The target is a GHKL domain-containing protein from Peptoclostridium; GHKL domains are best known as ATP-binding folds. The site on it poses a mixed chemical problem: a greasy surface to cover, charged residues to match around it, and the exposed backbone of a strand to pair with.

Target sequence: MIKEKMNSMVKELSESGVVISFNGSFTQNIIEDIGEAIKKYIEKDMSGQEDNESVSYNVFSIYIEQSQNIKNYIQKKLECESNLEFFKAAFESIIVIGKEEGGYYVCSGNVLSNEDRNMLKDSIDHINSLDKSELKKLYKEKLRSENCDGSGAGLGLIEMARRSSSKLEYMFIERDEKYSFFTLKAVVS

Starting binder sequence: MRRRRSSAERWAERLERILSPARELHPSGIGPDEDGNLIVPAEDGSVLFISADVDIADAADAIAYLL

The predicted pose of the binder on its target:
Amino acid sequence: MIKEKMNSMVKELSESGVVISFNGSFTQNIIEDIGEAIKKYIEKDMSGQEDNESVSYNVFSIYIEQSQNIKNYIQKKLECESNLEFFKAAFESIIVIGKEEGGYYVCSGNVLSNEDRNMLKDSIDHINSLDKSELKKLYKEKLRSENCDGSGAGLGLIEMARRSSSKLEYMFIERDEKYSFFTLKAVVS
Amino acid sequence: MRRRRSSAERWAERLERILSPARELHPSGIGPDEDGNLIVPAEDGSVLFISADVDIADAADAIAYLL
């Protein structure tokens, strides 16, 4: 029973090229400790390649941004909602770092309130419409616009897009009238 | 006429398949499997997976934090 569940999980992770996966409670400590493991893995995996430090830093940076987004979103929602159902869903937060054809990926998933869905979709679609020069300009503009009410949440998405080799991939899987499961994948090659 | 699922749809399904068995794990005599892969379930229900391709010493702080 327990061994069958572990074998099933390992099989899915292995078939997807996963190197490190974490799900559950995203604390600053675990985010940082996993981040160091990711950097060291990539630097060893790409040992002797000219761009290994750049790739390692880009994957690390994307991992940090996705993990911080999960941590901050879930913490904010738990403070604002006294909903046992959402509390249970918060432990479905997951981040996966792995290898696929010629590069690395970082893929995350977390439960999202449906009321937050359109703003997030529009932000990602806008960022995906920009080239690297435009992303750099947008990043600088966001830094200057000051944090009047914390509405600068898009800085992390812009940074992820700047460091990614391709457009950000995302999906919403509707769970019910209140919640969806949001996934985000970034690739570095 | 075949319709392929998008990459994003496939990844959403994969994440759900990983999460399902992870919910039922708990801390117990956990060590590397035959292939060297490691699953670390924490008491709070969090789960860390480390591939055999990772030097376990490089992940030691993450593992210790959960244990």

The greasy part of the site is formed by the target's M6, M9, V10 and L13 on a helix and by I94, V96, C107 and F181 on neighbouring strands. Charged residues surround it: K5, E12, E92, R175 and K185. Beside it runs a strand, V18 to N23, whose backbone can pair with a strand from a partner.

The binder is a 67-residue minibinder. Its first helix lies across the greasy surface, its second strand pairs with target residues V19, S21 and N23, and its second helix sits near target residues N29, I30, D33 and K40. Every structure and every outcome below is computed, none measured: a model builds each complex and judges how well it should bind. Each variant is compared with the working design, the best found up to that point.

### E16Q with A52P

The first variant carries two mutations, E16Q in helix 1 and A52P in a loop. Predicted affinity stays about the same. E16 forms a salt bridge with the target's R175 and lies against F181. Q16 keeps the F181 contact but, being neutral, cannot keep the salt bridge. Position 52 has no steady target contact, whether it holds alanine or proline. That the pair changes so little suggests the salt bridge contributes modestly, though a small effect from A52P could mask its loss. The working design remains the starting binder.

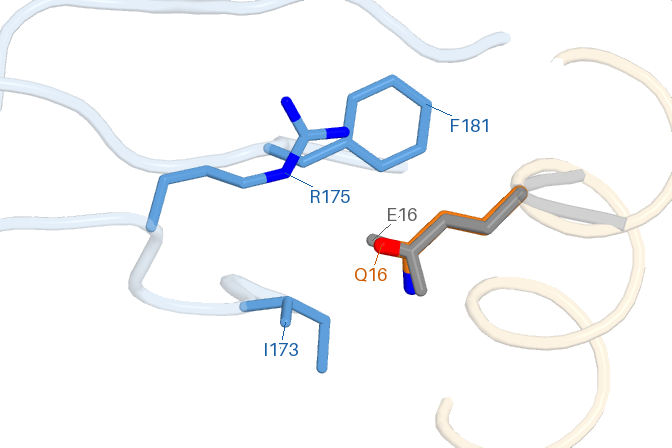
E16Q in close-up, with the old side chain in gray, the new one in orange and target residues I173, R175 and F181 in blue. Each close-up shows one of several predicted models, with close polar atoms joined by dashes; a bond that most other predictions lack is treated as absent in the text.

### L15M

This variant has a single mutation, L15M, in the middle of helix 1. Predicted affinity is essentially unchanged. L15 reaches the target's I94, C107, F181 and T183, whereas M15 touches V96 and C107. Leucine and methionine are both greasy and similar in size, which may be why the exchange costs little even as the individual contacts shift. The working design keeps L15.

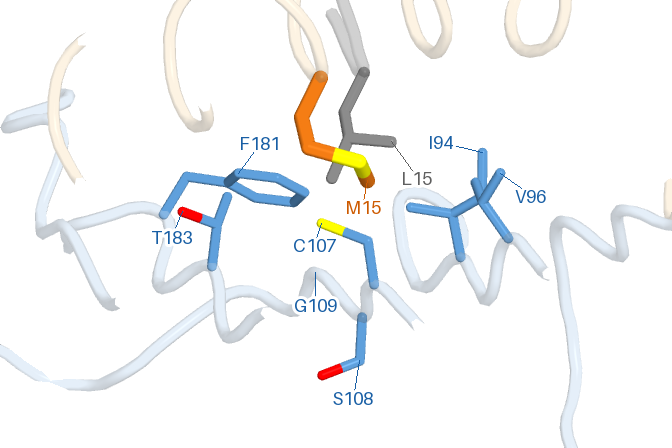
L15M beside target residues I94, V96, C107, F181 and T183.

### N37E with D53V

Two loop residues change here, N37E and D53V. Predicted affinity decreases. N37 rests against the target's V10; E37 gives that up for a hydrogen bond to S14. V53 settles on Y41, which D53 only grazed. Both positions therefore gain something, while I18 and A22 on helix 1 lose their contacts with M9. One possible reason is that a charged side chain suits the greasy surroundings of V10 poorly, but the two mutations are not separated. Neither is kept.

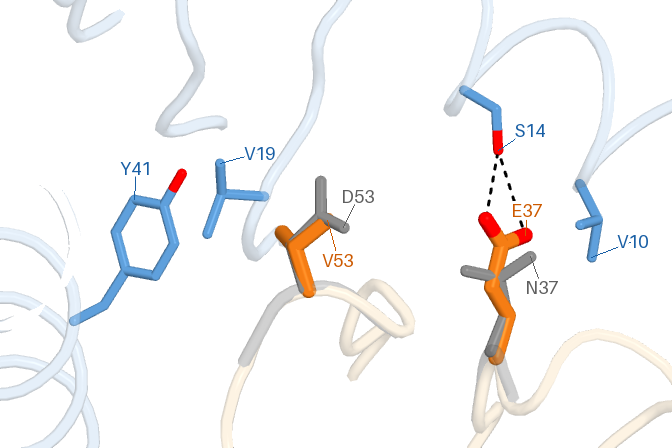
N37E and D53V, with target residues V10, S14, V19 and Y41.

### H26T with F49Y

The next variant joins H26T, in the loop after helix 1, to F49Y, on strand 2. Predicted affinity increases. H26 packs against the target's I2, and T26 hardly reaches it. F49 lies against V10, L13, V18 and S21; Y49 holds all four and adds V19, while the backbone pairing with S21 continues. The slightly larger aromatic side chain may cover this surface better, although the test cannot divide the credit between the two mutations. Both are carried forward, so the working design now has T26 and Y49.

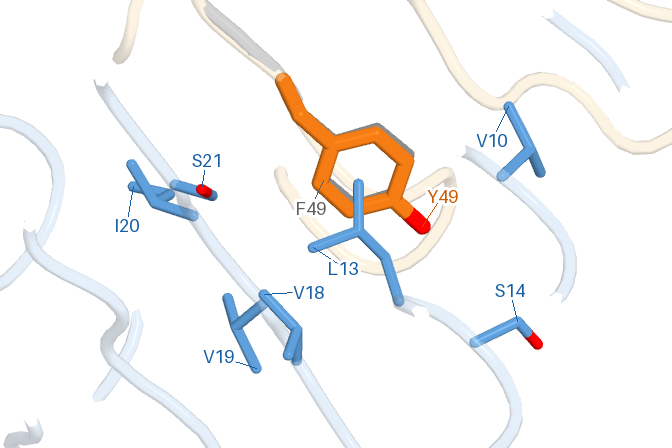
F49Y among target residues V10, L13, V18, V19 and S21.

### Y49W

Position 49 changes again, alone this time, from tyrosine to tryptophan: Y49W. Predicted affinity decreases. W49 still pairs through its backbone with the target's S21 and still covers L13, V18 and V19, but its side chain no longer packs on V10 or S21. Elsewhere, N37 also comes away from V10, and A22 from M9. Tryptophan is bulkier than tyrosine, and a likely reading is that the extra size does not fit here. Y49 stays.

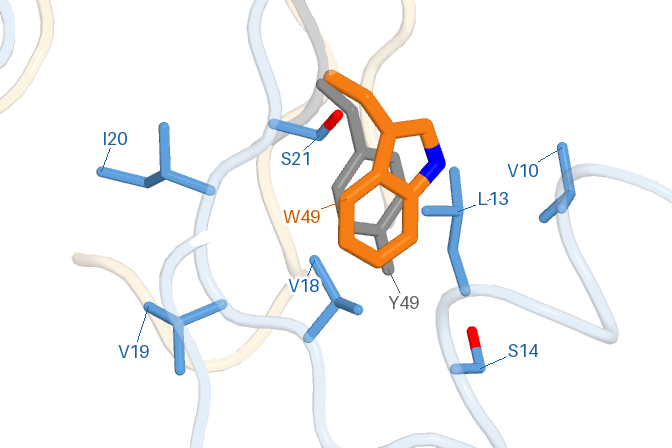
Y49W with target residues V10, L13, V18, V19 and S21.

### R5F with P21R

This variant pairs R5F, near the binder's start, with P21R, toward the end of helix 1. Predicted affinity decreases. Position 5 has no steady target contact before or after. P21 packs on the target's K5 and M9. R21 keeps M9 and gains a hydrogen bond to S8 and a salt bridge with E12, yet the K5 contact goes, and so does the salt bridge between the binder's E24 and K5. Placing another positive charge near K5 may offset the new polar contacts. The working design is unchanged.

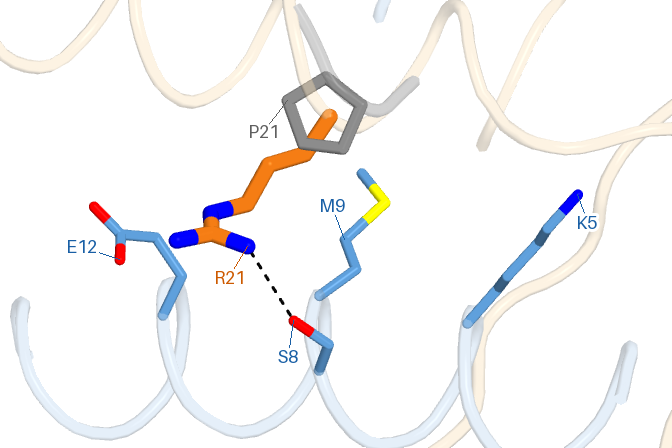
P21R near target residues K5, S8, M9 and E12.

### W11A with R14A

Two helix 1 side chains are cut back to alanine, W11A and R14A. Predicted affinity decreases. W11 covers the target's Y105, C107 and K185, while A11 barely reaches C107 and K185. R14 only brushes E12 and S16, and A14 has no steady contact at all. The loss of a large aromatic surface at position 11 is the more visible change and a plausible cause, but R14A was not tested apart from it. Both original residues remain.

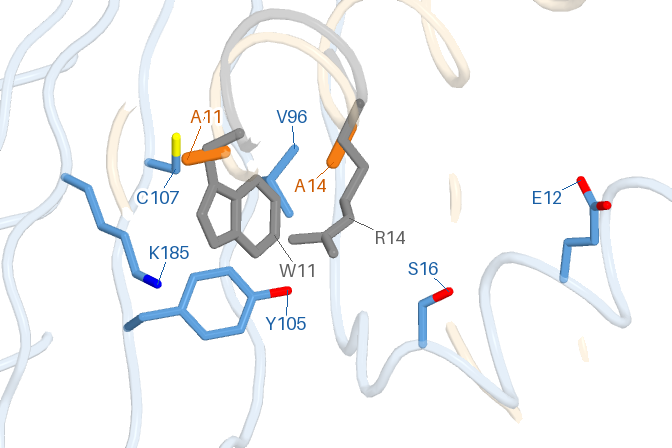
W11A and R14A, with target residues E12, S16, V96, Y105, C107 and K185.

### S7T with D33N

Here S7T, at the start of helix 1, is combined with D33N in a binder loop. Predicted affinity decreases. S7 makes a hydrogen bond to the target's E169; T7 leans on E169 without that bond. The binder's residue 33 just grazes V10 in either form. Losing a polar link to a charged residue could account for the result, though D33N may also play a part. S7 and D33 stay in place.

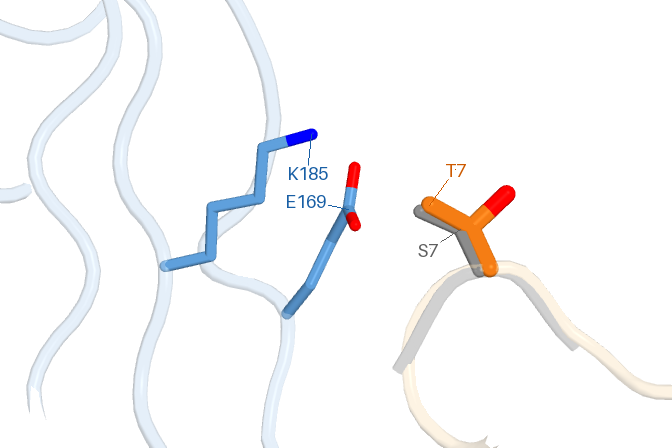
S7T beside target residues E169 and K185.

### L15A with E16Q

Two neighbours on helix 1 change together, L15A and E16Q. Predicted affinity decreases. L15 fills the space against the target's I94, C107, F181 and T183, and A15 only skims I94 and V96. Q16 gives up the salt bridge with R175 and packs on F181 instead. R17 also loses its salt bridge with E12. The small alanine probably leaves greasy surface uncovered, an inference that fits the mild effect of E16Q in its earlier pairing. Neither mutation is adopted.

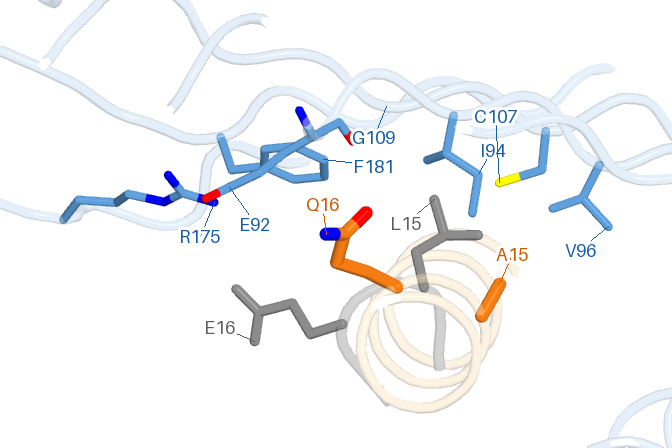
L15A and E16Q, with target residues I94, V96, C107, R175 and F181.

### R3L

This variant changes one residue near the binder's start, R3L. Predicted affinity holds about level. Neither R3 nor L3 has a steady contact with the target, so a small effect is unsurprising. The one shift noted is that the binder's R23 now sits close to the target's R175, a residue of like charge. The working design keeps R3.

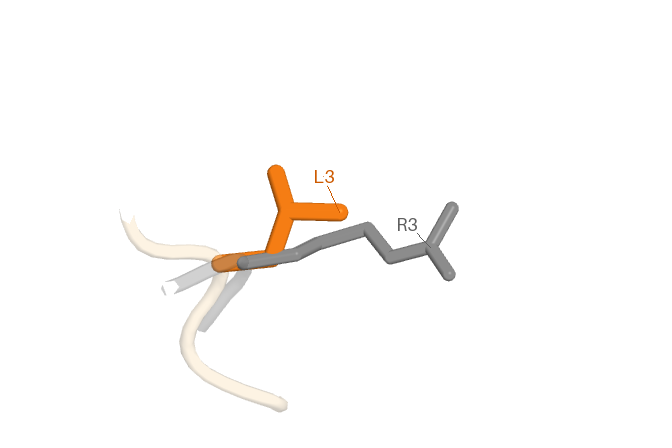
R3L, with no target residue close enough to be drawn.

### L25F with N37Y

Two loop positions receive aromatic residues, L25F and N37Y. Predicted affinity decreases. F25 trades the target's K5 for I2 and keeps M6. Y37 gains a great deal: it holds V10 and adds contacts with L13, S14 and V18, plus hydrogen bonds from its side chain to the backbone of L13 and V18. Meanwhile helix 1 loses three contacts: I18 with E12, P21 with K5 and A22 with M9. The contacts do not settle why the total is worse; they show only that local gains need not improve the whole. L25 and N37 remain.

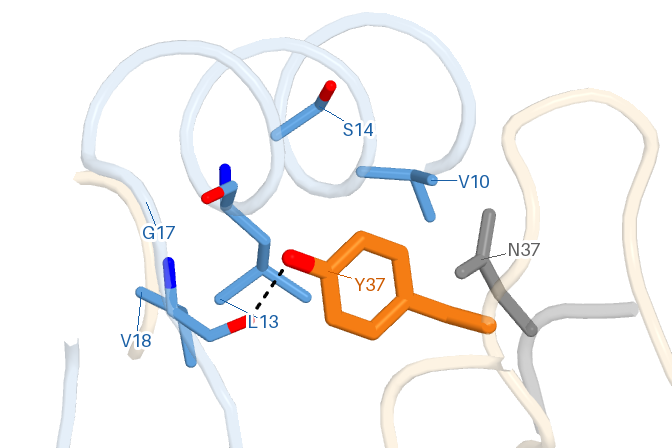
N37Y with target residues V10, L13, S14, G17 and V18.

### V47R

A single mutation on strand 2, V47R, replaces a small greasy residue with a long charged one. Predicted affinity decreases. The backbone pairing with the target's N23 survives, but R47 loses the packing on M9 that V47 provides. I39 and A22 lose M9 as well, and N37 loses V10. A positive charge is a poor match for a greasy methionine, which probably explains the drop. V47 is retained.

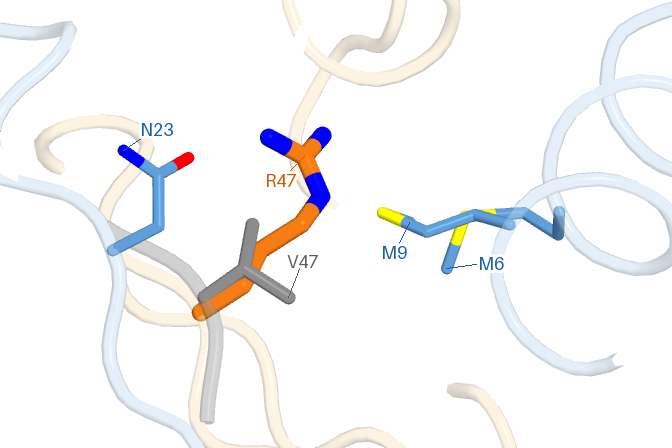
V47R near target residues M6, M9 and N23.

### W11E with A22L

Two helix 1 residues change, W11E and A22L. Predicted affinity decreases. W11 lies on the target's Y105, C107 and K185, and E11 has no steady contact with any of them, despite the positive charge on K185. A22 touches M9, and L22 holds nothing steadily. S7 also loses its hydrogen bond to E169. Replacing a broad aromatic with a smaller charged residue likely removes useful cover, but A22L may share the blame. W11 and A22 stay.

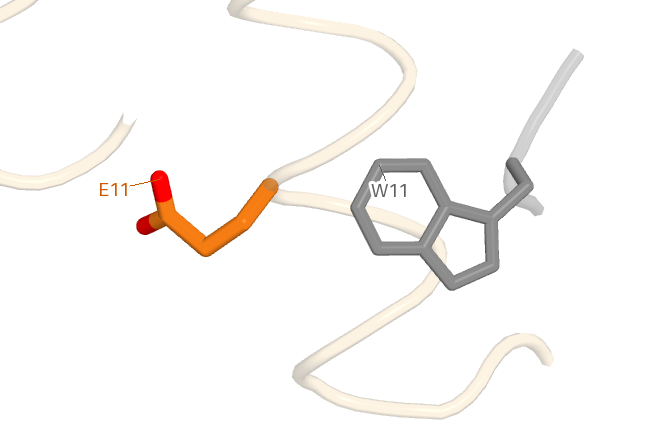
W11E, with the old binder laid onto the new pose and no target residue close enough to be drawn.

### L15F

Position 15 changes alone, from leucine to phenylalanine: L15F. Predicted affinity increases. F15 keeps the target's I94, C107, F181 and T183 and adds V96, S108 and G109. S7 now bonds to E169 through its backbone and also to K185, while E16 loses its salt bridge with R175. The larger, flat ring probably covers more of this greasy surface than leucine can. F15 joins the working design, alongside T26 and Y49.

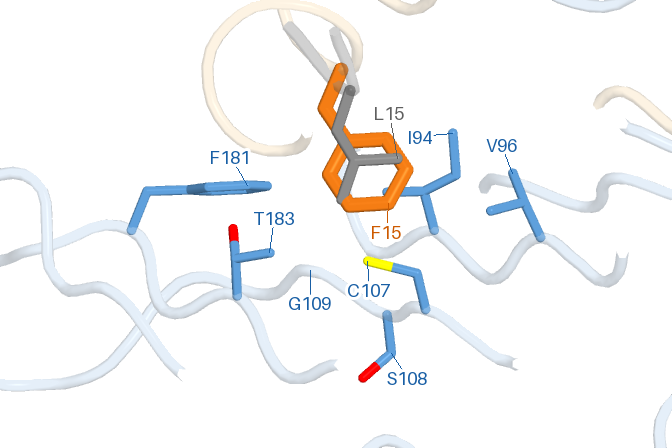
L15F among target residues I94, V96, C107, S108, G109, F181 and T183.

### F15L with E16L

This variant returns position 15 to leucine and makes its neighbour greasy: F15L and E16L. Predicted affinity decreases. L15 keeps most of what F15 touches but loses the target's G109. L16 packs on F181, where E16 barely touched R175. S7 gives up its contacts with K185. The smaller side chain at 15 may be the cause, but E16L changes at the same time and could contribute. The working design keeps F15 and E16.

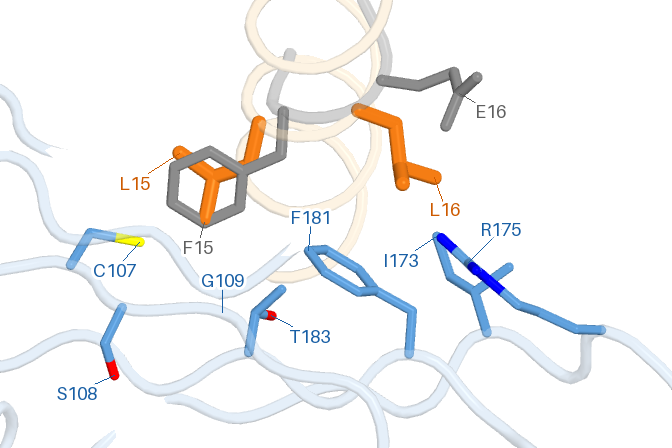
F15L and E16L, with target residues C107, S108, G109, R175, F181 and T183.

### The final design

The best design overall is the starting binder with L15F, H26T and F49Y, and its predicted affinity is far higher than that of the start.

Final binder sequence: MRRRRSSAERWAERFERILSPARELTPSGIGPDEDGNLIVPAEDGSVLYISADVDIADAADAIAYLL

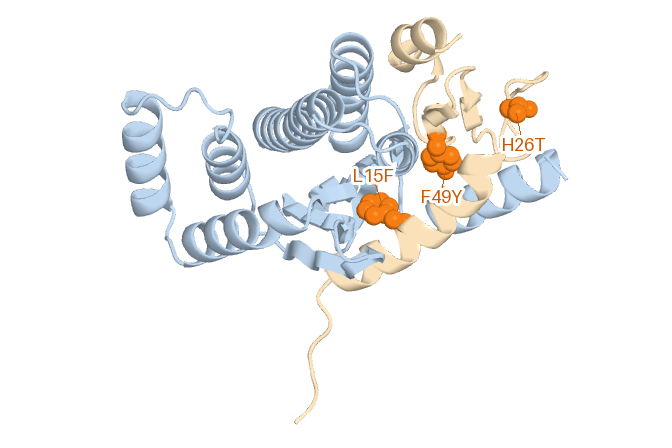
The whole final complex, with the target in pale blue, the binder in pale orange and the side chains that differ from the start as orange spheres.

### What this target wants from a binder

The predictions favor a broad greasy side chain at binder position 15, against the target's I94, V96, C107 and F181. Phenylalanine does best, leucine and methionine are close to each other, and alanine appears too small, though it was tested only alongside E16Q. Position 11 seems to want its tryptophan over Y105, C107 and K185; alanine and glutamate both coincide with losses, each with a second mutation present.

On strand 2, position 49 favors an aromatic of middling size: tryptophan is worse than tyrosine, while tyrosine's advantage over phenylalanine was seen only together with H26T. Position 47 favors a greasy residue facing M9, not a positive charge. The strand's backbone pairing with V19, S21 and N23 persists in the final design and is worth preserving.

Around the rim, S7 suits its place by E169 and K185, and P21 suits the surface by K5 and M9, though their replacements were tested only in pairs. At position 37, neither glutamate nor tyrosine helped in its pairing, even with new hydrogen bonds. Positions 3, 5 and 52 have no steady contact and offer little to gain directly. The predictions advise against putting charge on the greasy surface, shrinking the side chains that cover it, or judging a mutation by its new contacts alone.